How do you cover a patch of aromatic and aliphatic side chains while also satisfying the charged residues and exposed backbone around it? That is the problem posed by this site on an MbcA/ParS/Xre antitoxin family protein from Pseudomonas aeruginosa, here paired with a 76-residue, three-helix minibinder. Every structure and binding effect below is computed, not measured.

The target sequence, possibly one domain of the protein: MSDLKQIKIIHELIQILGLPSEASEALEFSLWLFGNNVDATLRWLQEPARGLGHKKPVDLLMTEEGRKQVILLINRIEYGVGL

The starting binder: SDFLEELREFARKYKRLVLRNIYSMPRGDIEAIVDAIVDEIEEEEGTKLSSSSRARMRAIAEAYLEHVLKVMEDLF

Phe76→Leu, at the binder's C-terminus, is predicted to be strongly beneficial and becomes the current lead. Leucine keeps the packing against target Trp44 and the backbone hydrogen bond with target Arg50 but gives up target Ile77, while binder Leu75 picks up target Arg76. These small shifts don't explain so large a gain.

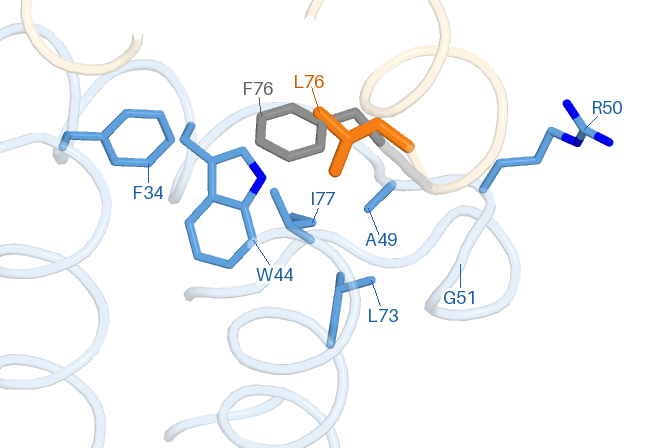
Phe76→Leu, with the old side chain gray, the new one orange, and target residues including Trp44, Arg50 and Ile77 blue. Only one of the repeated predictions is pictured each time, with dashes for its possible hydrogen bonds; a bond that most other predictions lack is treated as absent in the text.

Arg16→Val, Leu19→Met and Leu76→Gln together rank far below the current lead. The model cannot place this variant reliably, so its contacts are unknown. Valine cannot reproduce Arg16's salt bridge with target Glu78, and glutamine is a polar replacement for a leucine resting on target Trp44. Either could contribute.

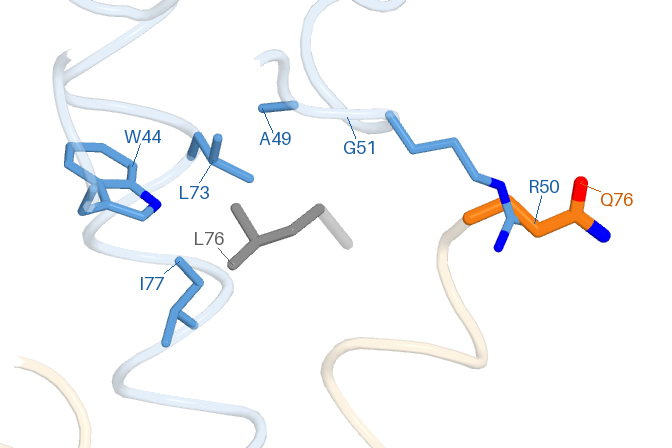
Leu76→Gln, overlaid on the earlier design's pose, near target Trp44, Arg50 and Ile77.

With Met25→Ile, Tyr64→Gln and Leu75→Glu, the binder is much less likely to bind, by the model. Again no dependable complex emerges. In the lead, Tyr64 lies against target Leu83, and Leu75 against target Arg76 and Ile77, so losing nonpolar surface at both spots is a plausible cause.

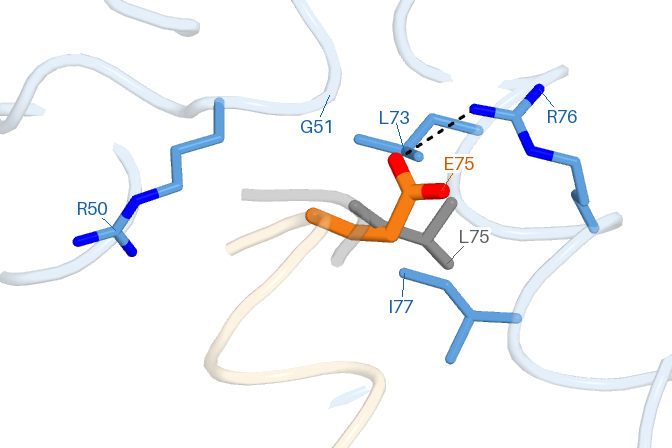
Leu75→Glu beside target Leu73, Arg76 and Ile77.

Tyr23→Glu is expected to reduce affinity sharply. The tyrosine, on the first helix, spans target Phe34, Ala40, Arg43 and Trp44, and its backbone hydrogen-bonds to that arginine. Glutamate keeps only the Ala40 contact, suggesting that in this design a short, charged side chain leaves the aromatic patch poorly covered.

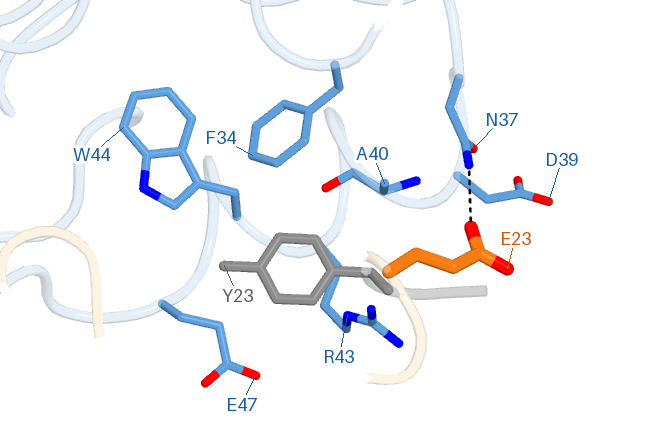
Tyr23→Glu among target Phe34, Ala40, Arg43 and Trp44.

Arg20→Gly, Leu69→Lys and Leu76→Phe are predicted to be neutral as a set, and the lead stands. Gly20 loses the arginine's packing but retains the hydrogen bond to target Asn37, which needs only backbone. Phe76 reaches target Phe34 and Ile77 while binder Ile22 and Met72 let go of Phe34, possibly an even trade. Position 69 stays off the interface.

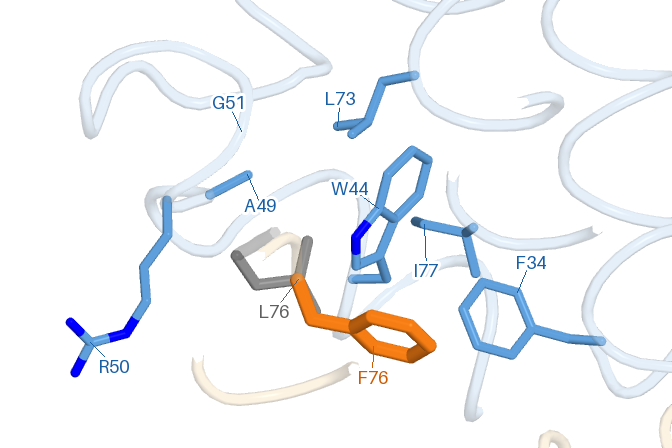
Leu76→Phe with target Phe34, Trp44 and Ile77.

The variant carrying Leu7→Trp, Leu19→Trp and Arg20→Ser ranks much lower. Trp7 still meets target Leu83, Ser20 keeps the backbone bond, and Trp19 presses on target Leu33, Phe34 and Ile77. However, binder Lys15 loses its packing against target Glu78 and Val81, and binder Tyr23 loses target Trp44. The added bulk may be displacing useful neighbors.

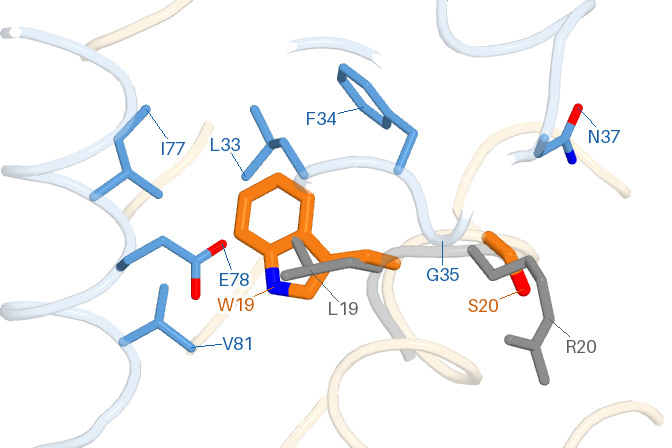
Arg20→Ser and Leu19→Trp near target Leu33, Phe34, Asn37 and Ile77.

Arg20→Gly, Asn21→Thr and Tyr23→Met are expected to enhance affinity, and all three pass into the current lead. Flexible, nonpolar Met23 covers the same target residues as tyrosine, while Thr21 only grazes target Asn37. Binder Leu19 now settles against target Ile77 and Val81, although binder Arg16 loses its hydrogen bond to the target's backbone. Smaller side chains may let the helix seat differently, but no single mutation can take the credit.

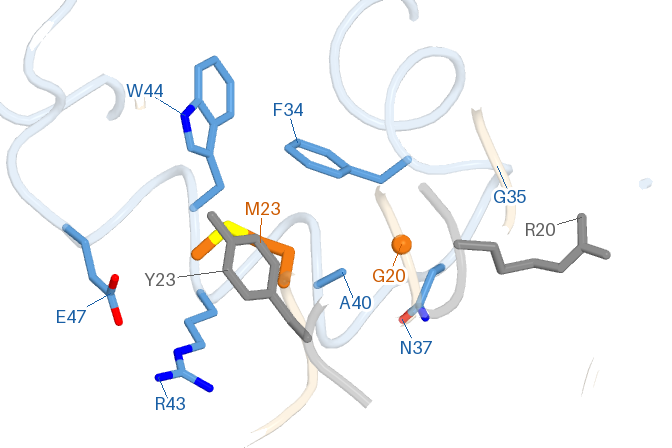
Tyr23→Met and Arg20→Gly facing target Phe34, Asn37, Arg43 and Trp44.

Combining Arg8→Val, Ser24→Ala and Leu76→Phe is predicted to be strongly deleterious. Position 24 leaves target Ala40, binder residues 19 and 76 both lose target Ile77, and Gly20 loses its bond to target Asn37. New backbone bonds from the binder's tail to target Arg50 and Gly51 apparently fail to compensate.

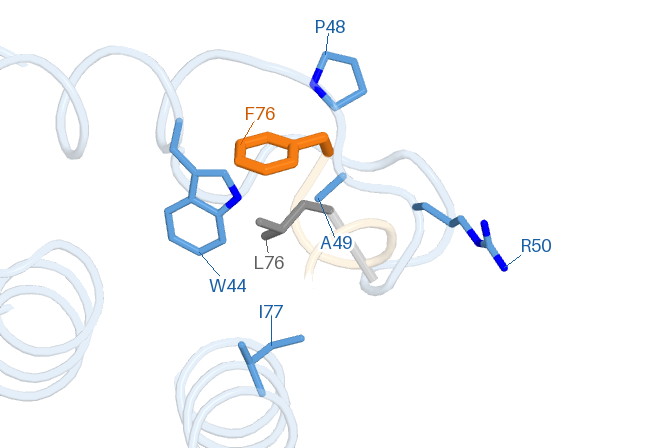
Leu76→Phe alongside target Trp44, Arg50 and Ile77.

Leu19→Ser makes binding far less likely in the model. Leucine reaches from the first helix to target Leu33, Phe34, Ile77 and Val81, whereas serine touches only Phe34. Since this mutation stands alone, it is good evidence that the hydrophobic cluster needs more than a small polar side chain.

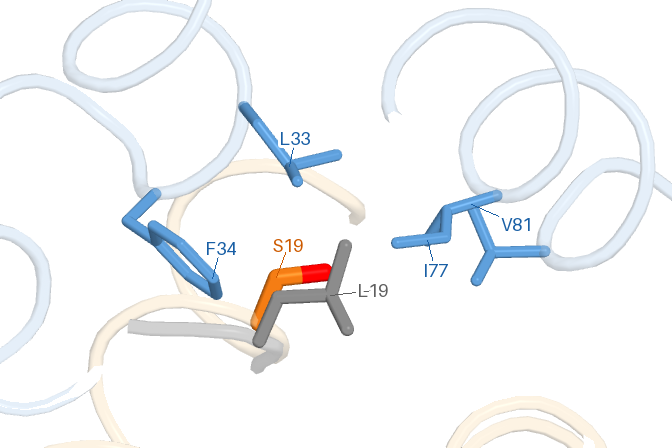
Leu19→Ser amid target Leu33, Phe34, Ile77 and Val81.

Arg8→Leu, Gly20→Ser and Tyr64→Pro rank far lower, and the model finds no trustworthy bound arrangement. The lead's Tyr64 hydrogen-bonds to the backbone of target Val81 and leans on target Leu83. Proline lacks both the hydroxyl and the aromatic ring and can distort a helix, making it a reasonable but unproven suspect.

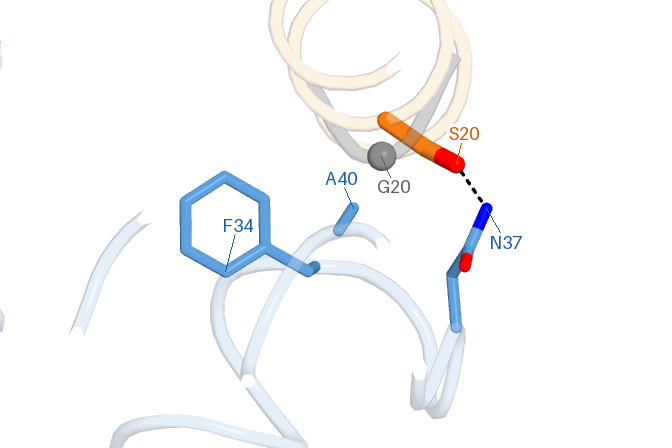
Gly20→Ser near target Phe34, Asn37 and Ala40.

For Arg8→Phe, Leu19→Ile, Met25→Ala and Val71→Lys, the prediction is a large drop in affinity. Phe8 gains packing on target Leu83, but Ile19 misses target Ile77, and Lys71, on the third helix, loses target Val81. Altered branching and a charge beside the hydrophobic cluster could both matter.

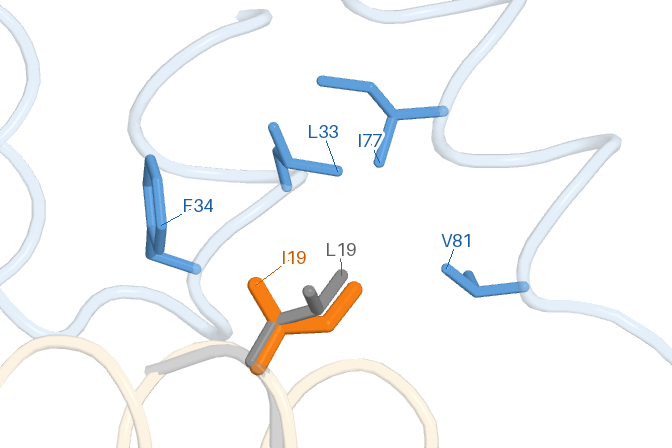
Leu19→Ile with target Leu33, Phe34, Ile77 and Val81.

Arg8→Lys ranks about level with the current lead and is not kept. Both side chains merely brush target Leu83, so this swap preserves the charge at a position that seems peripheral.

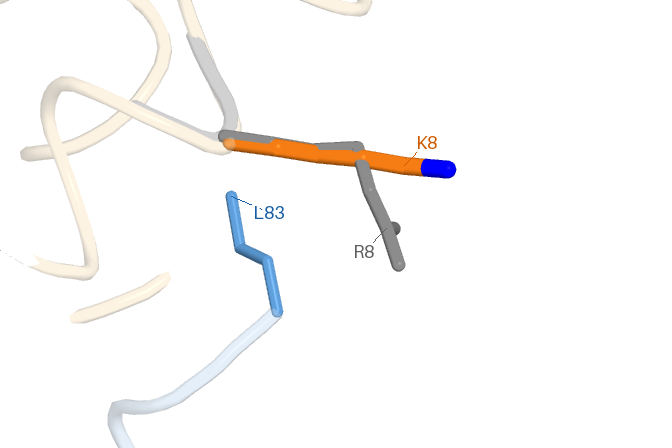
Arg8→Lys next to target Leu83.

Leu4→Arg, Glu73→Arg and Leu75→Tyr are predicted to be beneficial, giving a new lead. Tyr75 stays on target Leu73 and Ile77, and its backbone now bonds with target Arg50 as well as Gly51. Binder Arg73 keeps the backbone bond that glutamate made, Arg4 has no lasting target contact, and binder Met23 and Pro26 gain contacts with target Arg43. Fuller backbone pairing with the target loop may account for part of the gain.

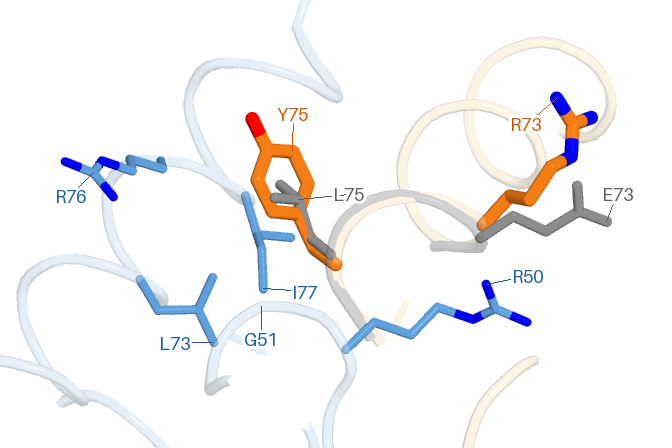
Leu75→Tyr and Glu73→Arg by target Arg50, Gly51, Leu73 and Ile77.

Met23→Glu is expected to cut affinity substantially. Glutamate still lies against target Phe34, Ala40 and Trp44, but it loses both packing and a backbone hydrogen bond with target Arg43 and sits near target Glu47. Repulsion between the two carboxylates probably penalizes this particular arrangement.

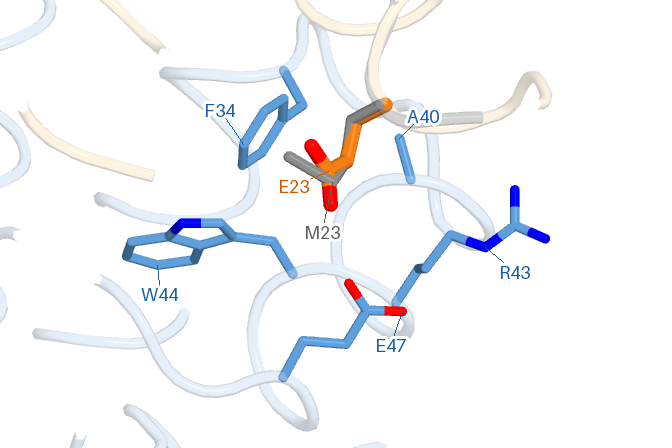
Met23→Glu near target Phe34, Arg43, Trp44 and Glu47.

Ser24→Ala, Ile30→Asn, Glu66→Pro and Leu76→Phe make the binder more likely to bind, by the model, and this becomes the current lead. Ala24 and Phe76 touch the same target residues as their predecessors, and positions 30 and 66 make no sustained contact. Binder Arg16 adds packing on target Glu78, while binder Pro26 and Val68 lose contacts. The interface offers no clear explanation.

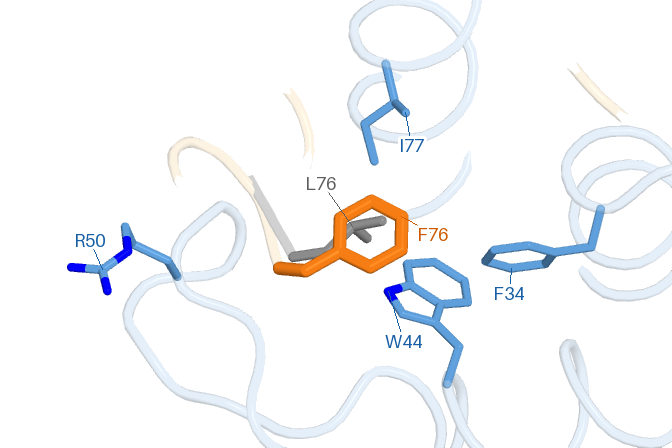
Leu76→Phe among target Phe34, Trp44, Arg50 and Ile77.

Arg16→Ile, Leu19→Val, His67→Val and Tyr75→Gln together rank much lower. Ile16 forfeits the salt bridge with target Glu78, Val67 drops histidine's hydrogen bonds to the backbone of target Gly80 and Gly82, and neither new valine reaches target Val81. Gln75 preserves tyrosine's contacts, so suspicion falls more on the other three.

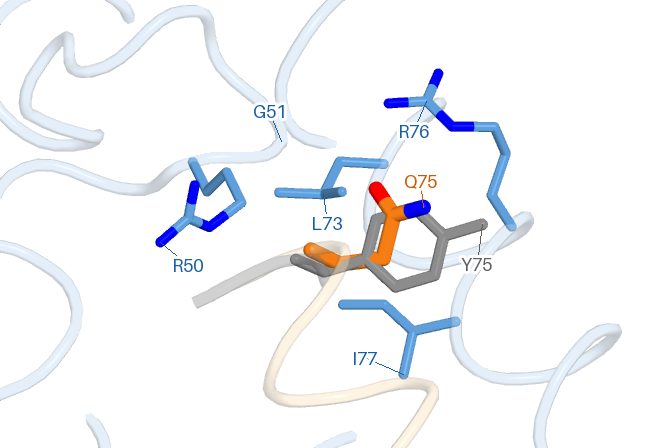
Tyr75→Gln beside target Arg50, Gly51, Leu73 and Ile77.

Asp2→Asn, Met23→Glu and Glu62→Lys leave predicted affinity about unchanged, so the lead stays. Here Glu23 packs against target Phe34, Ala40 and Trp44, hydrogen-bonds to the backbone of Trp44, and uses its own backbone to bond with target Arg43. Those bonds, with no close approach to target Glu47, may explain why glutamate is tolerated this time. The other two mutations lie off the interface, though they make the binder less negative and could also help.

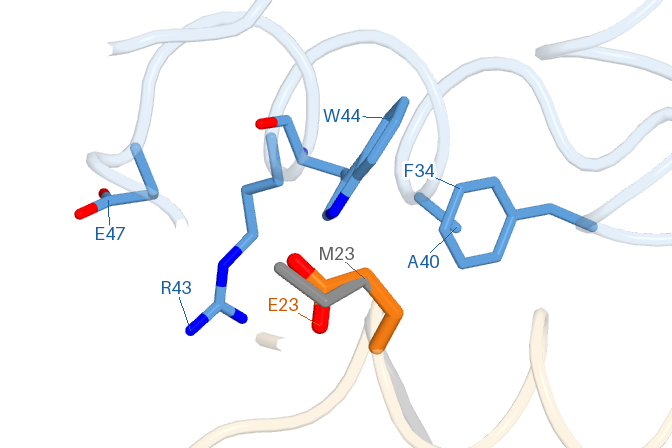
Met23→Glu with target Phe34, Ala40, Arg43 and Trp44.

Leu19→Val, Ala24→Phe and Tyr75→Asn are predicted to be highly deleterious. Phe24 meets target Asp39 in place of Ala40, and Asn75 loses the backbone bond with target Arg50. Val19 keeps leucine's partners, though a shorter side chain may fill the space less well. These effects can't be separated.

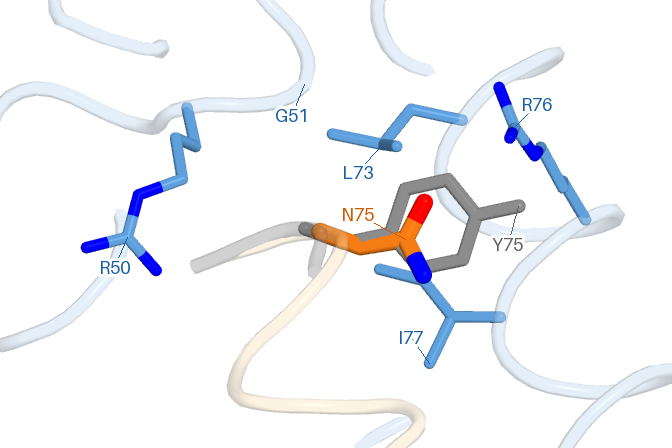
Tyr75→Asn near target Arg50, Gly51, Leu73 and Ile77.

The best design overall is the lead formed by Ser24→Ala, Ile30→Asn, Glu66→Pro and Leu76→Phe, which restores the original C-terminal residue. It also inherits Leu4→Arg, Arg20→Gly, Asn21→Thr, Tyr23→Met, Glu73→Arg and Leu75→Tyr. It ranks far above the start, with a confidently predicted interface.

Its sequence: SDFREELREFARKYKRLVLGTIMAMPRGDNEAIVDAIVDEIEEEEGTKLSSSSRARMRAIAEAYLPHVLKVMRDYF

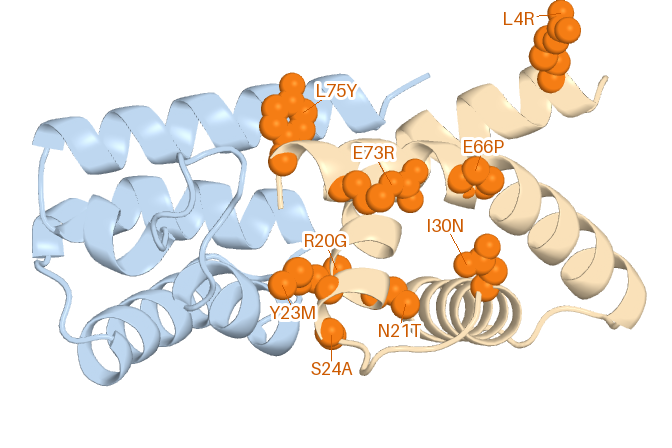
The whole final complex, with the target pale blue, the binder pale orange, and side chains that differ from the start as orange spheres.

On the binder's first helix, the predictions favor leucine at 19 against target Leu33, Phe34 and Val81, and a sizable nonpolar residue such as methionine at 23 over target Phe34 and Trp44. Binder Lys15 and Arg16 supply positive charge for target Glu78, while positions 20 and 24 can be small. On the third helix, every lead keeps Tyr64 and His67 for hydrogen bonding to the target's C-terminal backbone, with Val71 packing alongside. The favored tail pairs its backbone with target Arg50 and Gly51 and carries tyrosine at 75, followed by leucine or phenylalanine depending on context.

The clearest things to avoid are a small polar residue at binder position 19 and glutamate at 23, which is tolerated in only one setting. Variants that replace binder Arg16, Tyr64, His67 or Val71, or put glutamate or an amide side chain in place of the hydrophobic residues at 75 and 76, also rank far lower, though that evidence comes entirely from combined mutations.